# Designing a Minibinder Against an Anti-Sigma Factor Antagonist

A phenylalanine on a surface loop is the landmark of this site on an anti-sigma factor antagonist from Candidatus Schekmanbacteria. Around it lie two serines and a helix bearing both isoleucines and acidic side chains.

Target sequence: MEELNKIKKSKQGIFSIVSVSDAIVEDVASEFQKAVSESLERGEVKIILDLTSVPFISSKGLEILLEMHKESQKKGGGIKIASPSEICVDIFYATHLANSLEIYSDIESARRSFL

Starting binder, 94 residues: SLRKLLILGLDYVYTSKVISEEKKEELIKGFYEVSFEVRKEPPKEEHYEKARKLYRELLSILKKEDKKRFEELKKRAIEVDSSFSDFINEVDNN

A model of the two together, with the target as the first chain:
Amino acid sequence: MEELNKIKKSKQGIFSIVSVSDAIVEDVASEFQKAVSESLERGEVKIILDLTSVPFISSKGLEILLEMHKESQKKGGGIKIASPSEICVDIFYATHLANSLEIYSDIESARRSFL
Amino acid sequence: SLRKLLILGLDYVYTSKVISEEKKEELIKGFYEVSFEVRKEPPKEEHYEKARKLYRELLSILKKEDKKRFEELKKRAIEVDSSFSDFINEVDNN
Repeated sequence: MEELNKIKKSKQGIFSIVSVSDAIVEDVASEFQKAVSESLERGEVKIILDLTSVPFISSKGLEILLEMHKESQKKGGGIKIASPSEICVDIFYATHLANSLEIYSDIESARRSFL
Repeated sequence: SLRKLLILGLDYVYTSKVISEEKKEELIKGFYEVSFEVRKEPPKEEHYEKARKLYRELLSILKKEDKKRFEELKKRAIEVDSSFSDFINEVDNN
């Protein structure tokens, strides 16, 4: 099964950029988990999650995001959030994930924060 | 809080397997509109009225098509905003 139906990965230097093109619910959340897990297995532990085209993240999606972030941190990296919608920002604050996740207005800002 | 109610409602719409795609679009639009309004100004009774309308429709569908998620949503809505308890009880009785 292609992991990239709603998920696109690219590499910029030492960073892996994971772009999602739909709401992070059910099947999309599972595809996201798979994509990040594969990156971590390859040692690509510094991940930027591009939320430009993500209208919503479900509770399950948030659980997966936090789990993957912790797994990445164990390996010396982490997941940083870029370009979230206003609703996604509200979700991160309402669930207190903003305390655990670094959120940036764009990919460039997120990329620079790793440096 | 009303913001948490709106997020909760959106979660149940987006993740539903029983709501038609057309109805999902309608409900999502409604929830987003109220969410944008309460971002621009403190929540007012009119915003709660709009949220209750959206919840009434959402709960009506779930009551008929997904009883488990209907019961879950009722409980969670009261947990995130206790002012919804009277409304939820009214929906349950009708």

All structures and binding effects described here are computed, not measured.

The binder's first helix lays Leu10 and Tyr14 against the target's Phe56, and Ile7 against its Asp90 and Ile91. The second helix contributes Tyr32 and Arg39. Each variant is made from the current lead, the best design so far, and compared with it. Mutations always refer to the binder.

## 1. K4R/R39H

Computationally, the binder carrying K4R/R39H binds far less favorably than the starting design. Originally, Lys4 rests on the target's Ala94, while Arg39 forms salt bridges with its Glu86 and Asp90. The variant has no reliable pose. Shorter and mostly neutral, histidine may be a poor partner for these acids, but either mutation could be responsible.

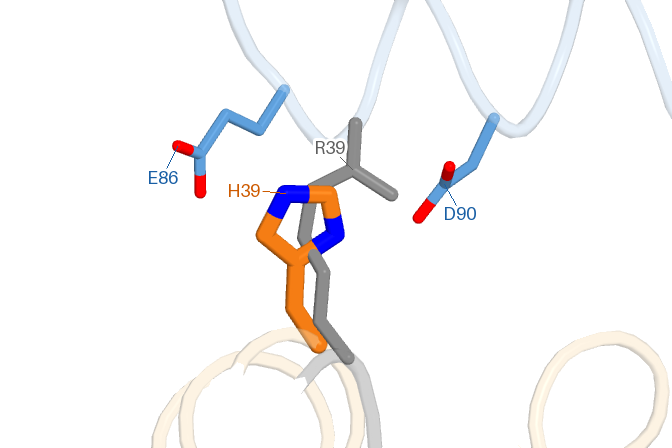
R39H near the target's Glu86 and Asp90, with the old side chain gray, the new one orange and target residues blue. Dashes in these pictures mark polar contacts in a single prediction; the text counts only contacts that most of the models share.

## 2. S35H/F36A

Relative to the current lead, S35H/F36A is predicted to make a better binder. Ser35 only grazes the target's Ile87, whereas His35 packs against it and hydrogen-bonds to Asp90. Ala36 gives up the faint contact of Phe36 with the target's Glu86. Histidine's polar ring plausibly suits this mixed surface, although its contribution is not isolated. Both mutations are carried forward.

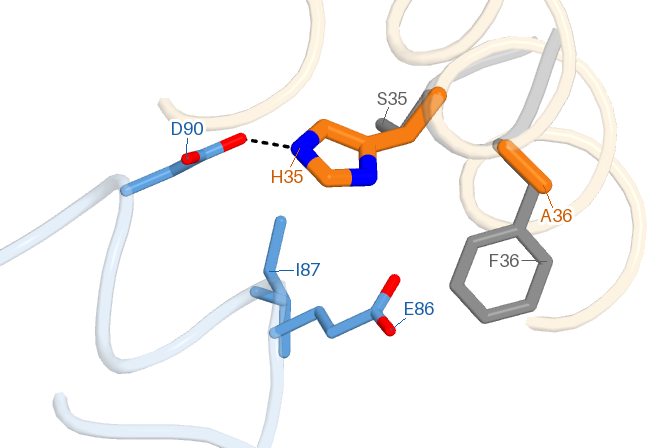
S35H/F36A beside the target's Glu86, Ile87 and Asp90.

## 3. L10M/D11W

Under L10M/D11W, predicted binding is much worse. In the current lead, both binder residues touch the target's Phe56, and Asp11 also packs on Ser58 and hydrogen-bonds to Ser59, including its backbone. No convincing complex emerges for the variant. Tryptophan is bulky and cannot accept hydrogen bonds as a carboxylate does, though methionine may share the blame.

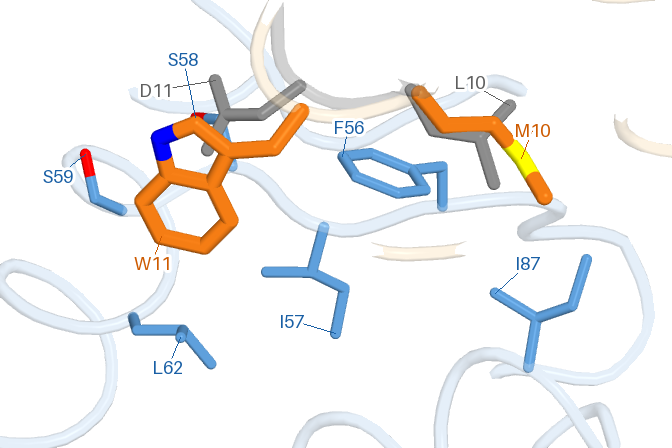
L10M/D11W near the target's Phe56, Ser58, Ser59 and Ile87.

## 4. Y14K

After Y14K, the binder is expected to show a large loss in affinity. Tyr14 packs against the target's Ala23 and Phe56, and with lysine in its place the binder cannot be positioned confidently. A flexible, charged chain is probably a poor substitute for a flat ring on this nonpolar patch.

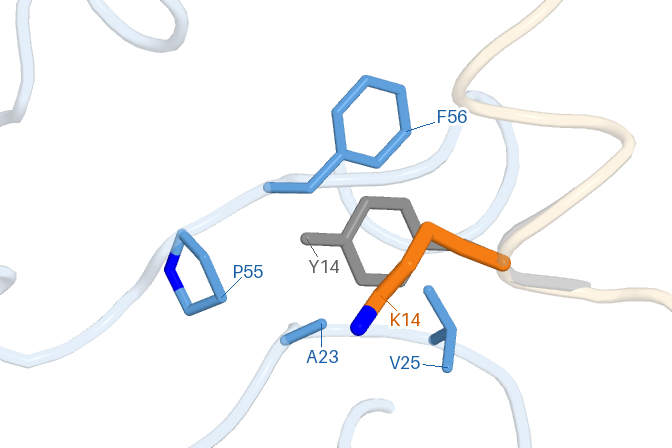
Y14K laid onto the earlier design's pose, with the target's Ala23, Val25, Pro55 and Phe56.

## 5. L10I

The binder carrying L10I is computed to bind less favorably than the current lead. Ile10 still meets the target's Phe56, but the binder's Ile7 loses contact with Asp90. Because leucine and isoleucine are isomers, shape is the likely cause: branching next to the backbone may alter how the helix sits.

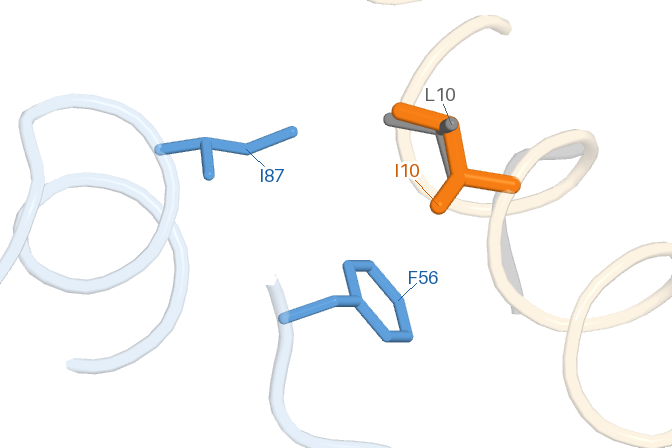
L10I beside the target's Phe56 and Ile87.

## 6. L10F

In the model, L10F makes a far poorer binder than the current lead. The packing of Leu10 on the target's Phe56 gives way to an uncertain pose. Aromatic rings often pair well, but this result and L10I together suggest a space that fits leucine closely.

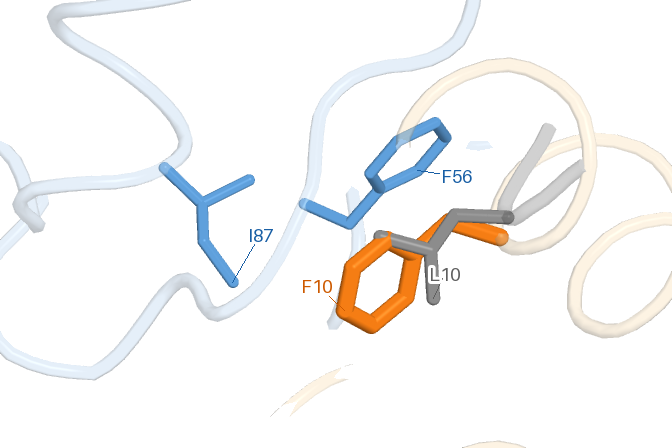
L10F beside the target's Phe56 and Ile87.

## 7. Y32R

Under Y32R, computed binding is essentially unaffected. Like tyrosine, Arg32 hydrogen-bonds to the backbone of the target's Pro55 and packs on Ile87. Its hydrocarbon stem and hydrogen-donating tip apparently cover the same roles. With no clear gain, the current lead keeps Tyr32.

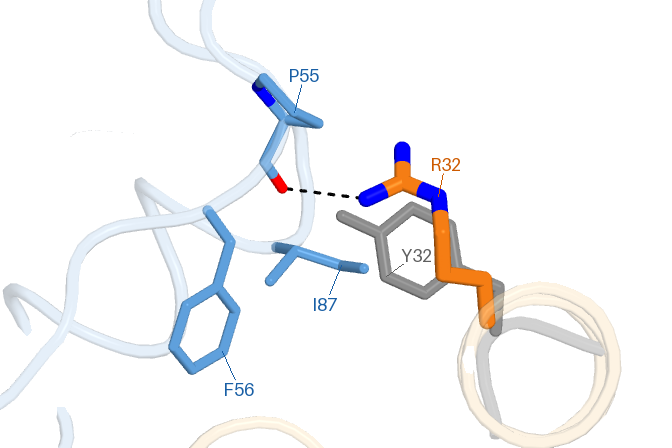
Y32R near the target's Pro55, Phe56 and Ile87.

## 8. Y14M/R39Y

After Y14M/R39Y, predicted affinity falls far below that of the current lead. The mutations remove the ring that lies on the target's Ala23 and Phe56, along with the charge that pairs with its Glu86. No dependable pose remains, and either loss could account for that.

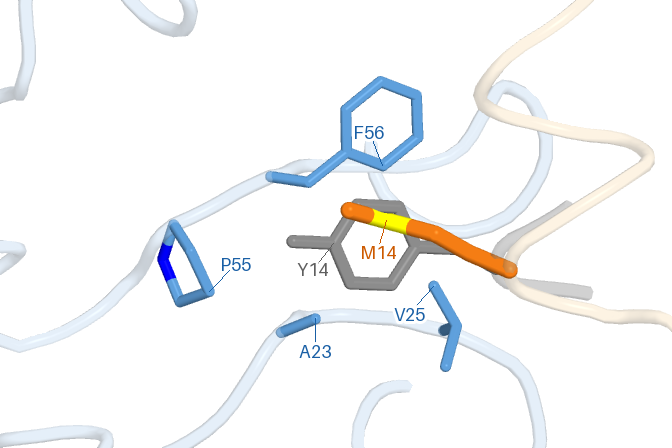
Y14M near the target's Ala23, Val25, Pro55 and Phe56.

## 9. Y14M/K17N

Computationally, the binder carrying Y14M/K17N binds much less favorably than the current lead. It too lacks a credible pose, even with Arg39 intact. Lys17, in a binder loop, only brushes the target's Glu26, so suspicion falls mainly on the loss of Tyr14, although Y14M is not tested alone.

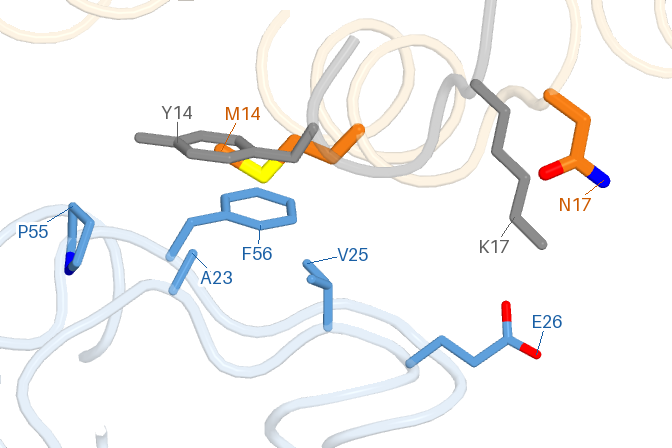
Y14M/K17N near the target's Ala23, Val25, Glu26 and Phe56.

## 10. H35R

Relative to the current lead, H35R is predicted to make a poorer binder. Arg35 forms salt bridges with the target's Glu86 and Asp90, and also packs on Glu86 and hydrogen-bonds to its backbone. However, histidine's contact with Ile87 disappears, as does the salt bridge from the binder's Arg3 to Asp90. The new arginine may simply compete for acids that already have partners.

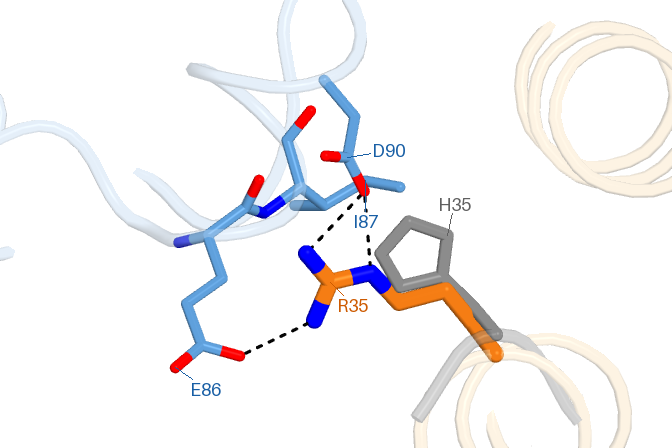
H35R beside the target's Glu86, Ile87 and Asp90.

## 11. L10A/R39S

Under L10A/R39S, modelled binding is far worse. Leu10 packs on the target's Phe56 and Arg39 pairs with its Glu86, but their small replacements yield no trustworthy complex. Both are probably too short to reach those partners, and their effects cannot be separated.

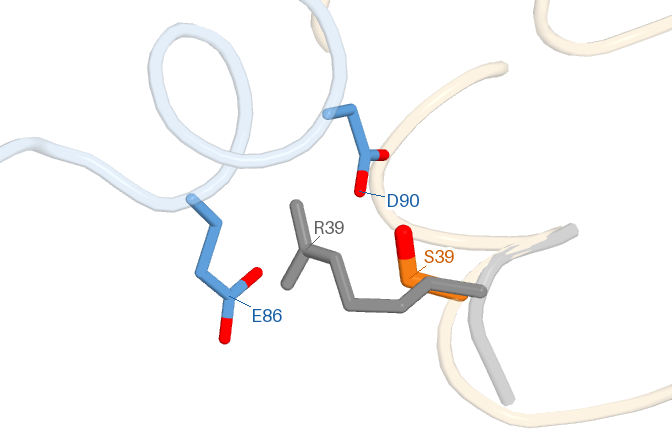
R39S near the target's Glu86 and Asp90.

## 12. Y32F/H35F

After Y32F/H35F, the binder is expected to lose affinity relative to the current lead. Phe32 packs on the target's Pro55 and Ile87, Phe35 packs on Ile87 and Asp90, and the binder's Tyr14 gains contact with Val25. The hydrogen bonds to the Pro55 backbone and Asp90 are gone, however. The added packing may not repay the cost of covering polar groups with nonpolar rings.

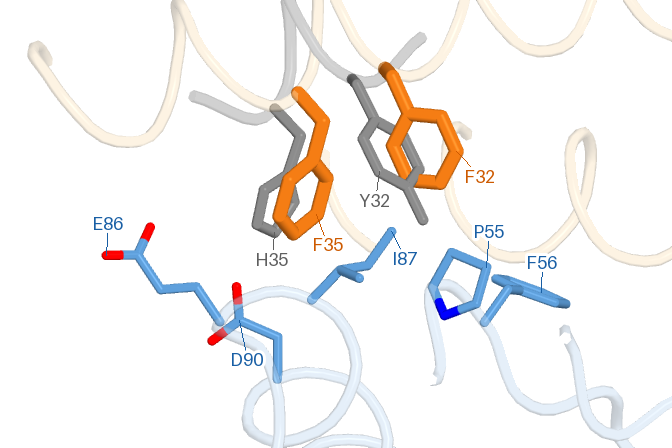
Y32F/H35F near the target's Pro55, Ile87 and Asp90.

## 13. D11E

The binder carrying D11E is computed to bind more favorably than the current lead. Glu11 preserves aspartate's packing on the target's Phe56 and Ser58 and its hydrogen bonds to Ser59, and now packs against Ser59 as well. The extra methylene probably lets the same carboxylate settle more comfortably. This variant becomes the current lead.

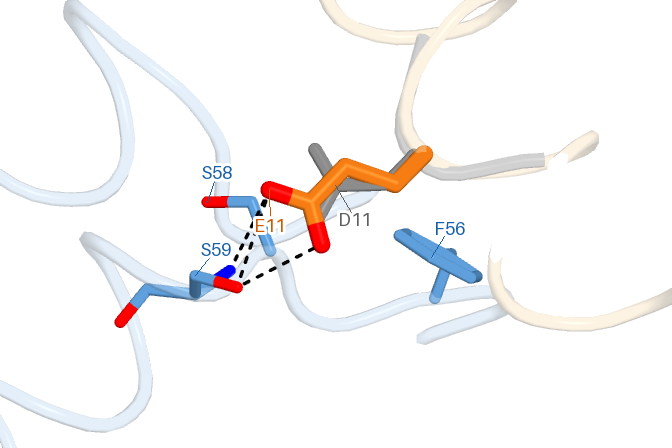
D11E beside the target's Phe56, Ser58 and Ser59.

## 14. R3T/Y32F

Relative to the current lead, R3T/Y32F is predicted to make a better binder. Thr3 packs against the target's Asp90 where Arg3 formed a salt bridge. Phe32 keeps the packing on Pro55 and Ile87 but gives up the backbone hydrogen bond. The contacts do not explain the gain, and neither mutation can be credited alone. Both are carried forward.

Since Y32F is acceptable here, H35F becomes the likelier source of the loss in variant 12.

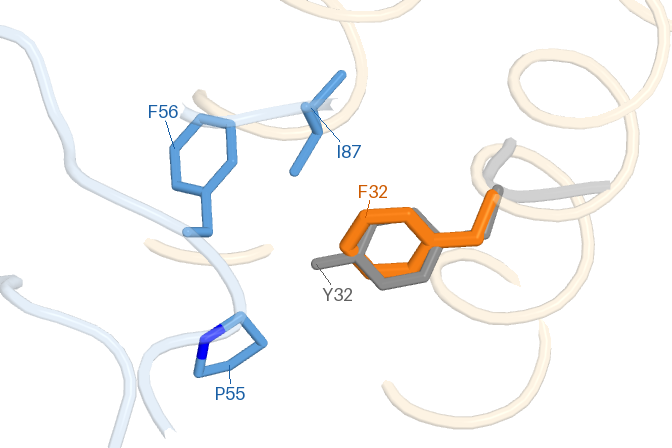
Y32F near the target's Pro55, Phe56 and Ile87.

## 15. E11F/Y14W

Under E11F/Y14W, predicted binding is much worse, and the pose is unresolved. Phenylalanine cannot reproduce the hydrogen bonds from Glu11 to the target's Ser59, and tryptophan may be too large for the place Tyr14 occupies against Ala23 and Phe56. Either change, or both, may be at fault.

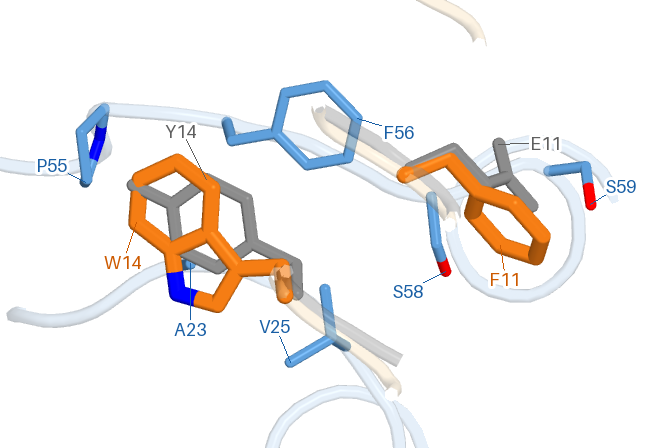
E11F/Y14W near the target's Ala23, Phe56, Ser58 and Ser59.

## 16. K4H/Y14L

After K4H/Y14L, the binder is expected to show a large loss in affinity. His4 scarcely reaches the target's Ala94, on which Lys4 packs, and Leu14 keeps Phe56 but loses Ala23. The binder's Ile7 gains contacts with Phe56 and Ile87, while its Leu10 loses one with Ile87. This suggests that the helix shifts when its anchors shorten, though the mutations are not separated.

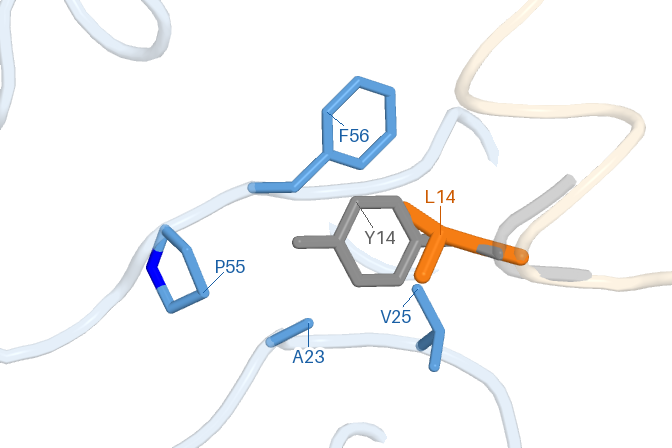
Y14L near the target's Ala23, Val25, Pro55 and Phe56.

## 17. I7F

Computationally, the binder carrying I7F binds less favorably than the current lead. Phe7 retains the target's Asp90 and Ile91 and adds Ile87 and Ala94, while the binder's Thr15 gains contact with Glu26. However, Thr3 loses Asp90 and Leu10 loses Ile87. The larger ring appears to gain its contacts by displacing its neighbors.

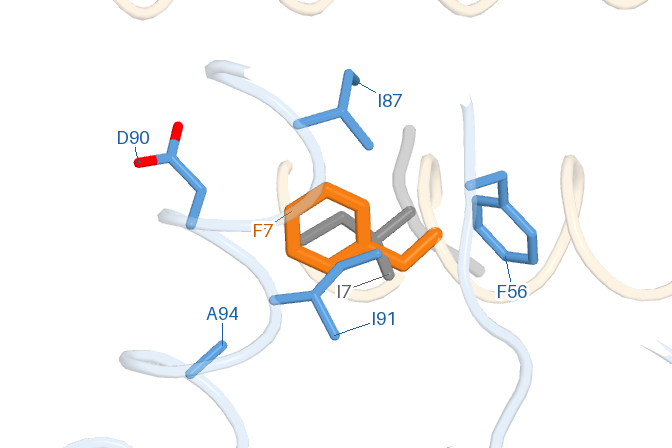
I7F among the target's Phe56, Ile87, Asp90, Ile91 and Ala94.

## The final design

The best design overall is variant 14, which carries R3T/D11E/Y32F/S35H/F36A. It has a confidently modelled interface and is predicted to bind far better than the starting design.

Final sequence: SLTKLLILGLEYVYTSKVISEEKKEELIKGFFEVHAEVRKEPPKEEHYEKARKLYRELLSILKKEDKKRFEELKKRAIEVDSSFSDFINEVDNN

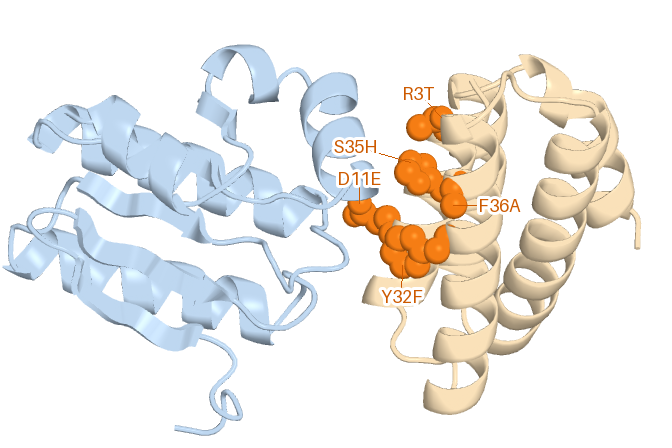
The final complex, with the target pale blue, the binder pale orange and side chains that differ from the start as orange spheres.

## What the target wants

On the binder's first helix, the predictions favor closely fitted nonpolar side chains: Ile7 against the target's Asp90 and Ile91, Leu10 against Phe56 and Ile87, and Tyr14 across Ala23 and Phe56. Position 11 favors a carboxylate that hydrogen-bonds to Ser59, with glutamate ahead of aspartate.

On the second helix, they favor His35, which combines packing on the target's Ile87 with a hydrogen bond to Asp90, and Arg39 beside Glu86 and Asp90. Position 32 is more permissive, accepting tyrosine, arginine or phenylalanine near Pro55 and Ile87. The support for Thr3, Lys4, Phe32, Ala36 and Arg39 comes only from paired mutations and is less certain.

The predictions argue against larger rings at positions 7, 10 and 11, isoleucine at 10, replacing Tyr14, and arginine at 35. New contacts are worth having only when the neighboring side chains still fit.